The target was a bacterial GIY-YIG domain-containing protein.

Target sequence: MAEEKTWWLYIVETESGKLYTGITTDVDRRFHEHFDKNNSRGAKFFRSDPAKAVVYTEPCVDRADASKREYVVKKMSRLKKTQMIAGT

Starting nanobody, numbered sequentially along the chain: QVQLVESGGGLVQAGGTLKLSCAASGSISSLLDMAWYRQAPGKQRELVASINRNGKAHYADSVKGRFTISKDNAENTLYLRMNSLKPEDTAVYYCKAMRASRGGISTYWGQGTQVTVSS

Here is the predicted structure of the unmutated complex.
């Protein structure tokens, strides 16, 4: 049987406290790509504001669901994102 | 710094029900999500179900409609209710937790609990 891949929406907090939203099938691998300054696969967002930690994860049904969630979350205000991260 | 202890495994007839528990302790305030994985002999460990801190759940296709993941935040305990069990569900079931940490994610695993489904 083909192995199933879970899609995740995740949020990374930067050293300056900014929040970056992404999707992936492997949150730990993707975070390390962002974290490693020598890794060209990391998002340009982190070049001047280093990744600090993953602060939120959310499982998604498939890639299409993850993409829809990413769009919605990227549009959220900082207050709304912070409330979601804290679970309030 | 997170400890996970599974319980509730055992031998059950096909069509039966089991409920697995995973008690979490230690530095648990920064947990992101928890999950159940399973590994049958000769197979790779596979995700069964996951649940995030907000209660949003995901299930592998092979268990949808039969298994329910839930979490009791007051007791810091993860559950997996398994209905309509099949011999194909026979495996060691592992609890997993991901914890936010500086510089990454810390992943913690329980010791596993054996589930055996006989026909």
């Amino acid at each position: 049987m083909a192995e199933e891949k879970t899609w995740w929406l995740y949020i990374v907090e930067t050293e300056s406290g900014k929040l970056y939203t992404g999707i992936t099938t492997d949150v730990d691998r993707r975070f390390h790509e962002h974290f490693d300054k020598n890794n060209s696969r990391g998002a340009k967002f982190f070049r001047s504001d280093p990744a600090k930690a993953v602060v939120y994860t959310e499982p998604c049904v498939d890639r299409a669901d993850a993409s829809k969630r990413e769009y919605v979350v990227k549009k959220m205000s900082r207050l709304k994102k912070t409330q979601m991260i804290a679970g309030t | 710094q997170v400890q996970l202890v599974e319980s509730g495994g055992g031998l059950v007839q096909a069509g039966g029900t089991l409920k697995l528990s995973c008690a979490a302790s230690g530095s648990i305030s920064s947990l992101l999500d928890m999950a159940w994985y399973r590994q049958a002999p000769g197979k790779q460990r596979e995700l069964v179900a996951s649940i995030n801190r907000n209660g949003k759940a995901h299930y592998a296709d092979s268990v949808k409609g039969r298994f329910t993941i839930s979490k009791d935040n007051a007791e810091n305990t993860l559950y997996l209710r398994m209905n309509s069990l099949k011999p194909e569900d026979t495996a060691v079931y592992y609890c997993k937790a991901m914890r936010a940490s500086r510089g990454g994610i810390s992943t913690y695993w329980g010791q596993g609990t054996q589930v055996t489904v006989s026909s």

All structures and binding effects described here came from computation rather than measurement.

## Variant 1

Following the nanobody mutations Leu32→Asp, Ser101→Lys and Ile105→Asn, predicted binding was greatly reduced, and no reliable complex emerged. Leu32 in CDR1 had rested on target Val54 and Val55, and Ile105 in CDR3 on target Val27, Asp28 and Val54. Polar replacements probably suited this valine-rich surface poorly, although Lys101, placed near target Lys52, may also have contributed.

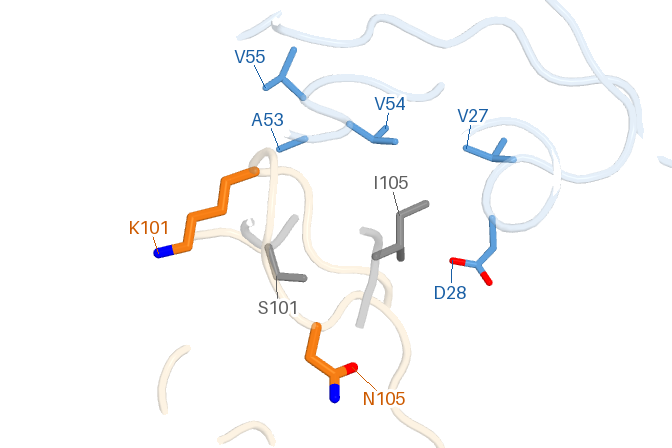
Ile105→Asn and Ser101→Lys overlaid on the earlier pose near target Val27, Asp28 and Val54, with old side chains gray, new ones orange and target residues blue. In every panel, a dashed line is a polar contact in that particular model; some don't hold up in repeat predictions, and the text doesn't count them.

## Variant 2

The combination of Asp33→Val and Gly103→Thr was a predicted improvement on the starting design and became the template. Val33 kept the aspartate's contact with target Trp8 but could not hydrogen-bond to target Thr57. Position 103 exchanged a backbone hydrogen bond with target Lys52 for one with target His32, while binder Tyr37 and Leu47 reached target Thr6 and Pro59, respectively. The gain could not be assigned to either mutation.

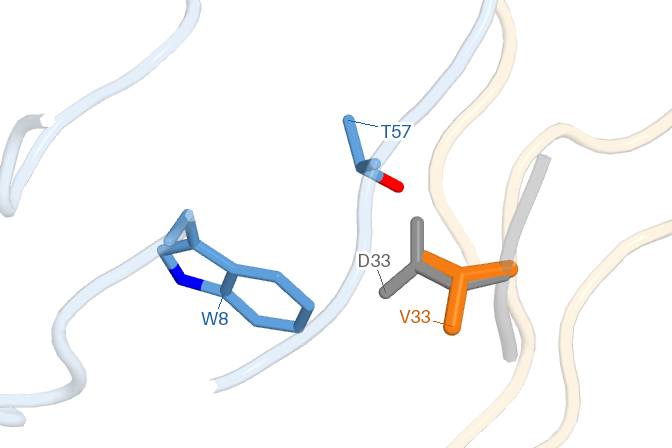
Asp33→Val beside target Trp8 and Thr57.

## Variant 3

With Arg102→Thr and Ile105→Leu, modelled binding weakened sharply, and the binder could not be placed with confidence. Threonine could not maintain the salt bridge from Arg102 to target Glu15. Since leucine retained the size and hydrophobicity of Ile105, the lost charge pair seemed the likelier cause.

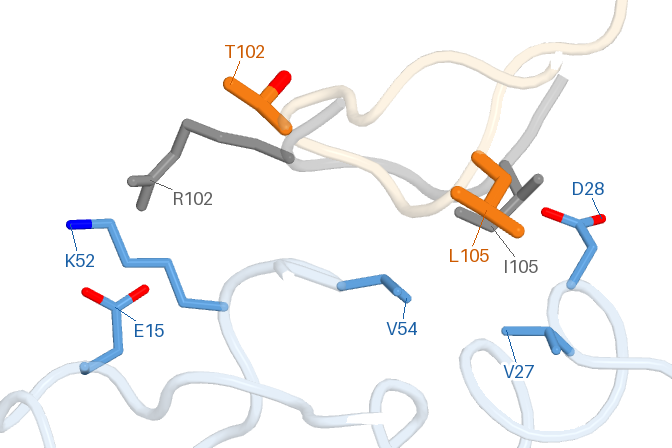
Ile105→Leu and Arg102→Thr near target Glu15, Val27, Asp28 and Val54.

## Variant 4

In the variant carrying Ala100→Gly, Thr103→Gly and Gly104→Arg, the predicted interaction was strengthened, and all three entered the template. The restored Gly103 regained its backbone hydrogen bond with target Lys52, whereas Gly100 and Arg104 only grazed the target. Binder Arg53 gained a hydrogen bond to the backbone of target Ile85, although binder Tyr37 lost its contacts. The redistributed glycines may have let CDR3 settle more favorably.

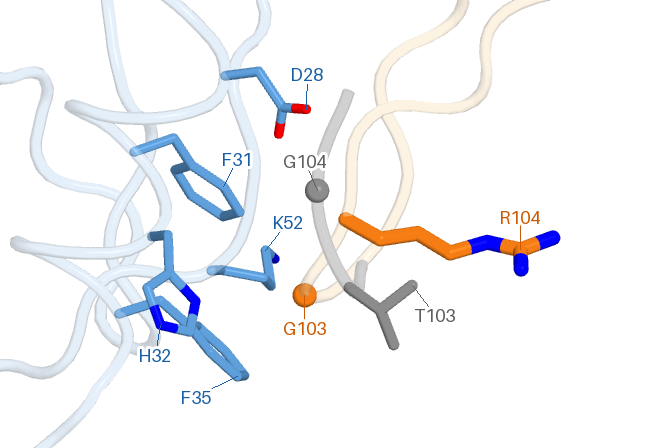
Thr103→Gly and Gly104→Arg near target Phe31, His32 and Lys52.

## Variant 5

Engineered into the template, Asn52→Arg, Ser101→Asp and Gly103→Pro greatly loosened predicted binding, leaving no dependable pose. Asn52 in CDR2 had hydrogen-bonded to target Tyr56 and the backbone of Thr57, in a space probably too small for arginine. Proline, which lacks an amide hydrogen and restricts the backbone, may also have disrupted the pairing of position 103 with target Lys52.

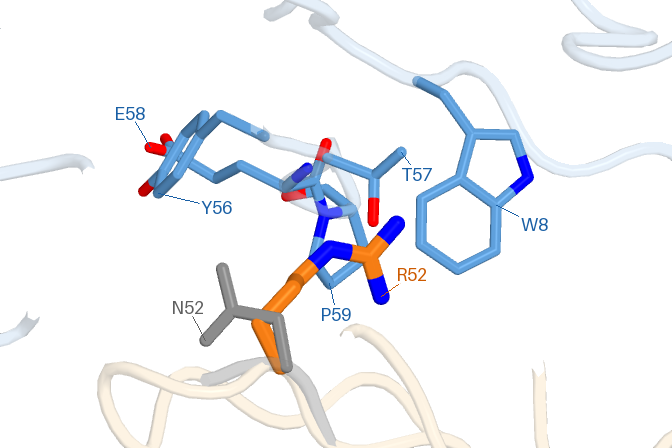
Asn52→Arg overlaid on the earlier pose near target Tyr56, Thr57, Glu58 and Pro59.

## Variant 6

Following His58→Tyr, Tyr59→Asn and Ile105→Lys, computed binding fell steeply, and the binder's position became uncertain. His58 had lain against target Thr6 and Pro59, while Tyr59 had made no stable contact. Lysine brought a charge to the largely hydrophobic patch of target Val27, Phe31 and Val54 that Ile105 had covered, a plausible but unisolated cause.

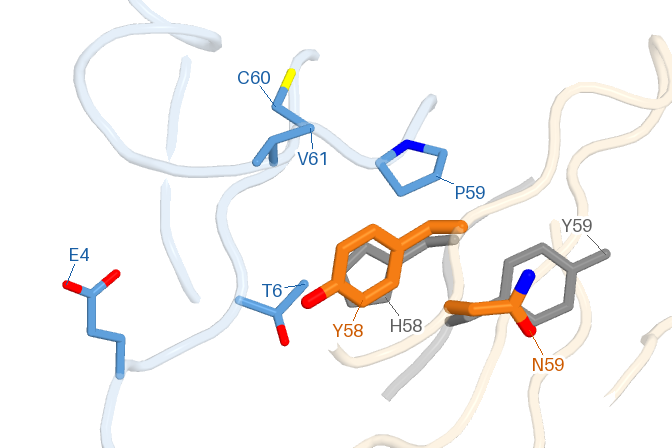
His58→Tyr and Tyr59→Asn near target Thr6 and Pro59.

## Variant 7

The pairing of Met98→Arg with Ile105→Leu was a large predicted regression from the template. Leu105 reproduced the isoleucine's packing, and Arg98, unlike the methionine, engaged target Trp8, Val27 and Thr57. However, binder Val33 lost target Trp8, and binder Asn52 lost its bond to the target Thr57 backbone. The arginine may have displaced these contacts while burying an uncompensated charge.

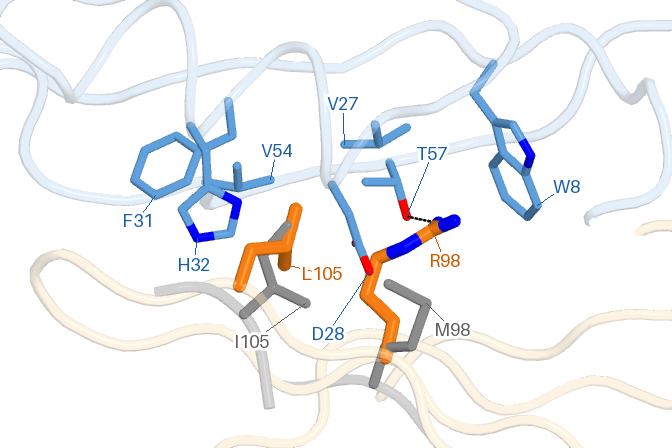
Ile105→Leu and Met98→Arg near target Trp8, Val27, Phe31 and Thr57.

## Variant 8

With Ala57→Thr and Ile105→Leu, predicted binding improved, and both were carried forward. Leu105 covered target Val27, Asp28 and Val54 but no longer Phe31, and the new threonine made no lasting contact. Binder framework residues Gln44 and Arg45 reached the target's N-terminus. The mutated residues' own contacts did not explain the gain, but leucine was evidently tolerated, pointing to its partner mutations as the problem in variants 3 and 7.

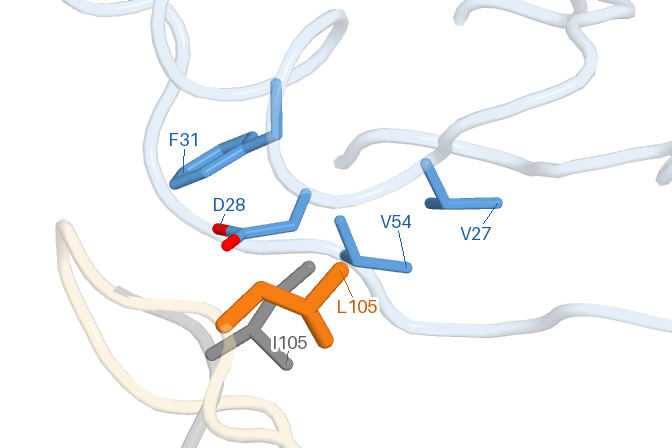
Ile105→Leu beside target Val27, Asp28, Phe31 and Val54.

## Variant 9

In the variant combining Asn52→Met, Asn54→Trp and Gly100→Lys, the modelled interaction was severely weakened, and no convincing complex formed. Asn52 had bonded to target Tyr56 and Thr57, and Asn54 to the backbone of target Met84. The larger, more hydrophobic replacements probably could not reproduce these short polar contacts, and Lys100 may have crowded CDR3.

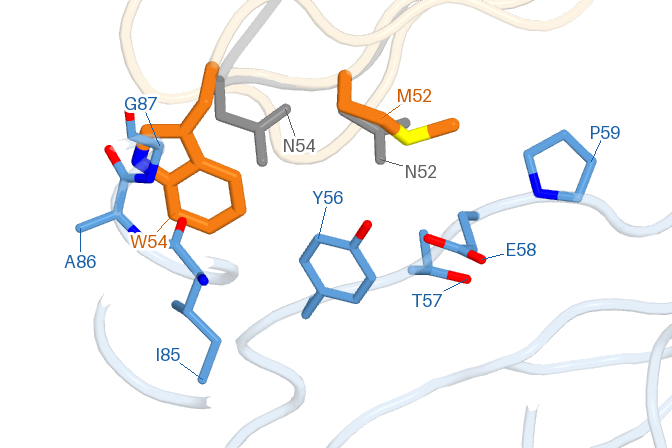
Asn52→Met and Asn54→Trp overlaid on the earlier pose near target Tyr56, Thr57, Ile85 and Gly87.

## Variant 10

Introduced together, Val33→Pro, Arg102→Lys and Leu105→Asn loosened predicted binding drastically, with no trustworthy pose remaining. Asparagine again removed hydrophobic cover from target Val27 and Val54. Lys102 conserved the charge but perhaps not the geometry needed for target Glu15, and proline may have distorted CDR1 where Val33 had met target Thr57.

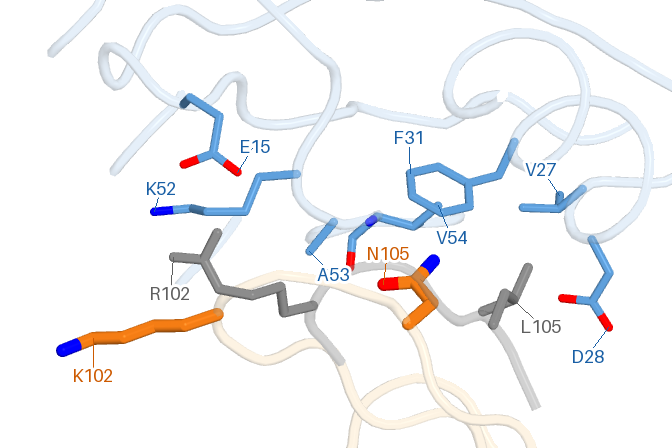
Leu105→Asn and Arg102→Lys near target Glu15, Val27, Lys52 and Val54.

## Variant 11

Following His58→Lys and Ser101→Asp, predicted binding was reduced. Lys58 still lay on target Pro59, and Asp101, like the serine, only brushed target Lys52 and Ala53, forming no salt bridge. Binder Val33 lost target Thr57, and binder Arg45 lost its backbone bonds to the target's N-terminus, which suggested a subtle shift in the pose.

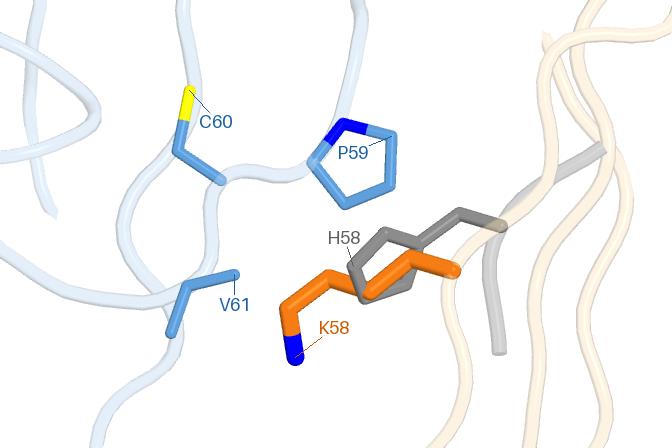
His58→Lys beside target Pro59, Cys60 and Val61.

## Variant 12

The set Val33→Tyr, Lys56→Ile and Met98→Leu fell far below the template in predicted binding and yielded no credible placement. Isoleucine removed the salt bridge between Lys56 and target Glu58, a loss that relief from repulsion by target Arg69 apparently did not offset. Tyrosine may also have been too bulky where Val33 had met target Thr57. Met98 had made only marginal contact.

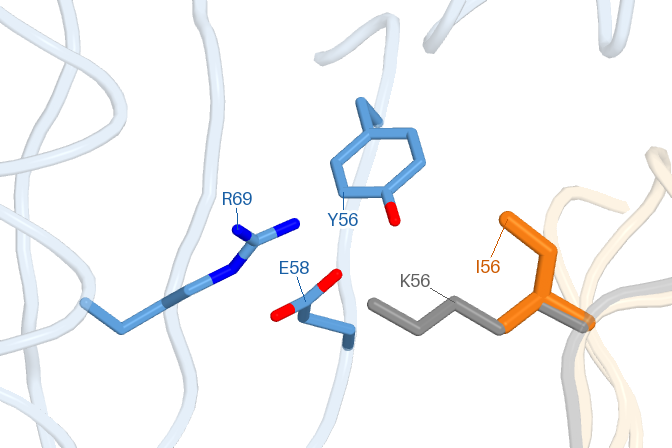
Lys56→Ile overlaid on the earlier pose near target Tyr56, Glu58 and Arg69.

## Variant 13

With Val33→Asp, His58→Ala and Met98→Arg, computed binding improved, and this variant became the template. Asp33 recovered its packing on target Trp8 and its hydrogen bond to target Thr57. Ala58 kept contact with target Pro59, and Arg98 settled against target Val27. Binder Ser50 also reached target Trp8, although Gln44 and Arg45 lost contacts at the target's N-terminus. Arg98 had fared badly alongside Val33 in variant 7, so Asp33 may have balanced its charge, though this pairing was not tested separately.

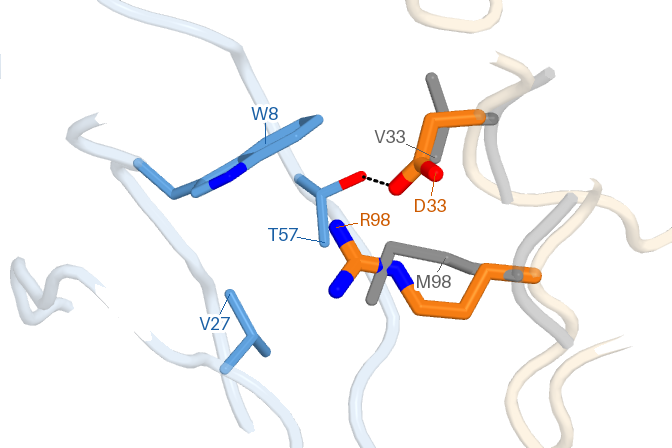
Val33→Asp and Met98→Arg near target Trp8, Val27 and Thr57.

## Variant 14

In the variant bearing Ser50→Leu, Arg53→Tyr and Leu105→Arg, the predicted interaction was greatly weakened, and the pose was unresolved. Arg105 placed a long, charged side chain where leucine had covered target Val27 and Val54. Leu50 may also have crowded target Trp8, and Tyr53 may have forfeited the arginine's bond to the target Ile85 backbone.

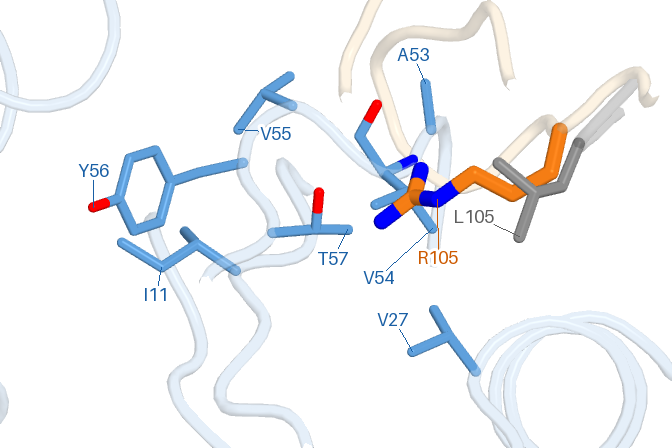
Leu105→Arg overlaid on the earlier pose near target Val27, Ala53 and Val54.

## Variant 15

Engineered into the template, Asp33→Gly and Ser101→Tyr strongly loosened modelled binding, and no well-defined complex remained. Glycine removed the side chain that had engaged target Trp8 and Thr57 and possibly compensated binder Arg98. Tyrosine may additionally have been too large for the serine's place beside target Lys52 and Ala53.

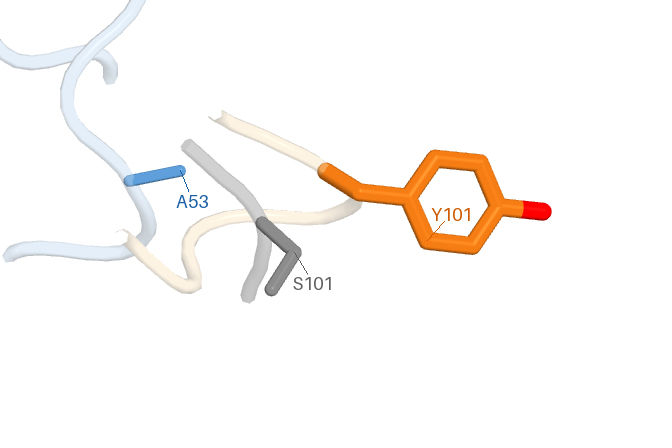
Ser101→Tyr overlaid on the earlier pose beside target Ala53.

## Variant 16

Following Leu32→Phe and Arg104→Leu, predicted binding was reduced. Leu32 had lain along the target strand from Val54 to Thr57, whereas Phe32 lost Val55 and Tyr56. Position 104 only skimmed target Phe31 with either side chain, so a poorer fit of the rigid ring seemed the likelier explanation.

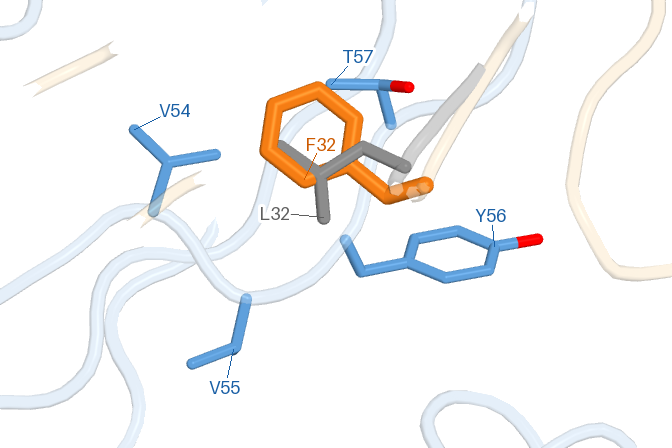
Leu32→Phe against target Val54, Val55, Tyr56 and Thr57.

## The resulting design

Variant 13 was the best overall, with a confidently modelled interface and far better predicted binding than the starting nanobody. Its net mutations were Ala57→Thr, His58→Ala, Met98→Arg, Ala100→Gly, Gly104→Arg and Ile105→Leu.

Final sequence: QVQLVESGGGLVQAGGTLKLSCAASGSISSLLDMAWYRQAPGKQRELVASINRNGKTAYADSVKGRFTISKDNAENTLYLRMNSLKPEDTAVYYCKARRGSRGRLSTYWGQGTQVTVSS

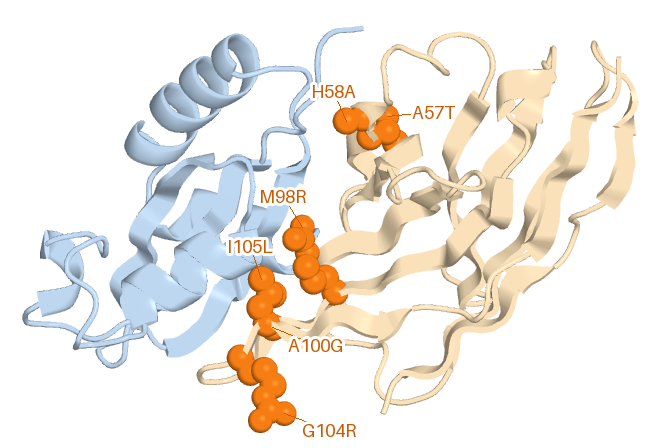
The final complex, with the target pale blue, the binder pale orange and side chains differing from the start as orange spheres.

Because every variant combined mutations, preferences at single positions remained inferences. The predictions favored aliphatic side chains over the target's exposed valines: leucine at binder position 32, along target Val54 to Thr57, and leucine or isoleucine at 105, over target Val27 and Val54. Near target Trp8 and Thr57, they accepted valine or aspartate at binder position 33, with Arg98 favored only in the design that also carried Asp33.

Around this core, they favored compact hydrogen-bonding residues, with binder Asn52 engaging target Tyr56 and Thr57 and binder Asn54 the target Met84 backbone. The leading designs all retained salt bridges from binder Lys56 to target Glu58 and from binder Arg102 to target Glu15, and the best used Gly103 to pair with the target Lys52 backbone. Changes to avoid, on these predictions, were polar or charged residues at binder positions 32 and 105, added bulk at 50, 52, 54 and 101, proline at 33 or 103, and loss of either salt bridge.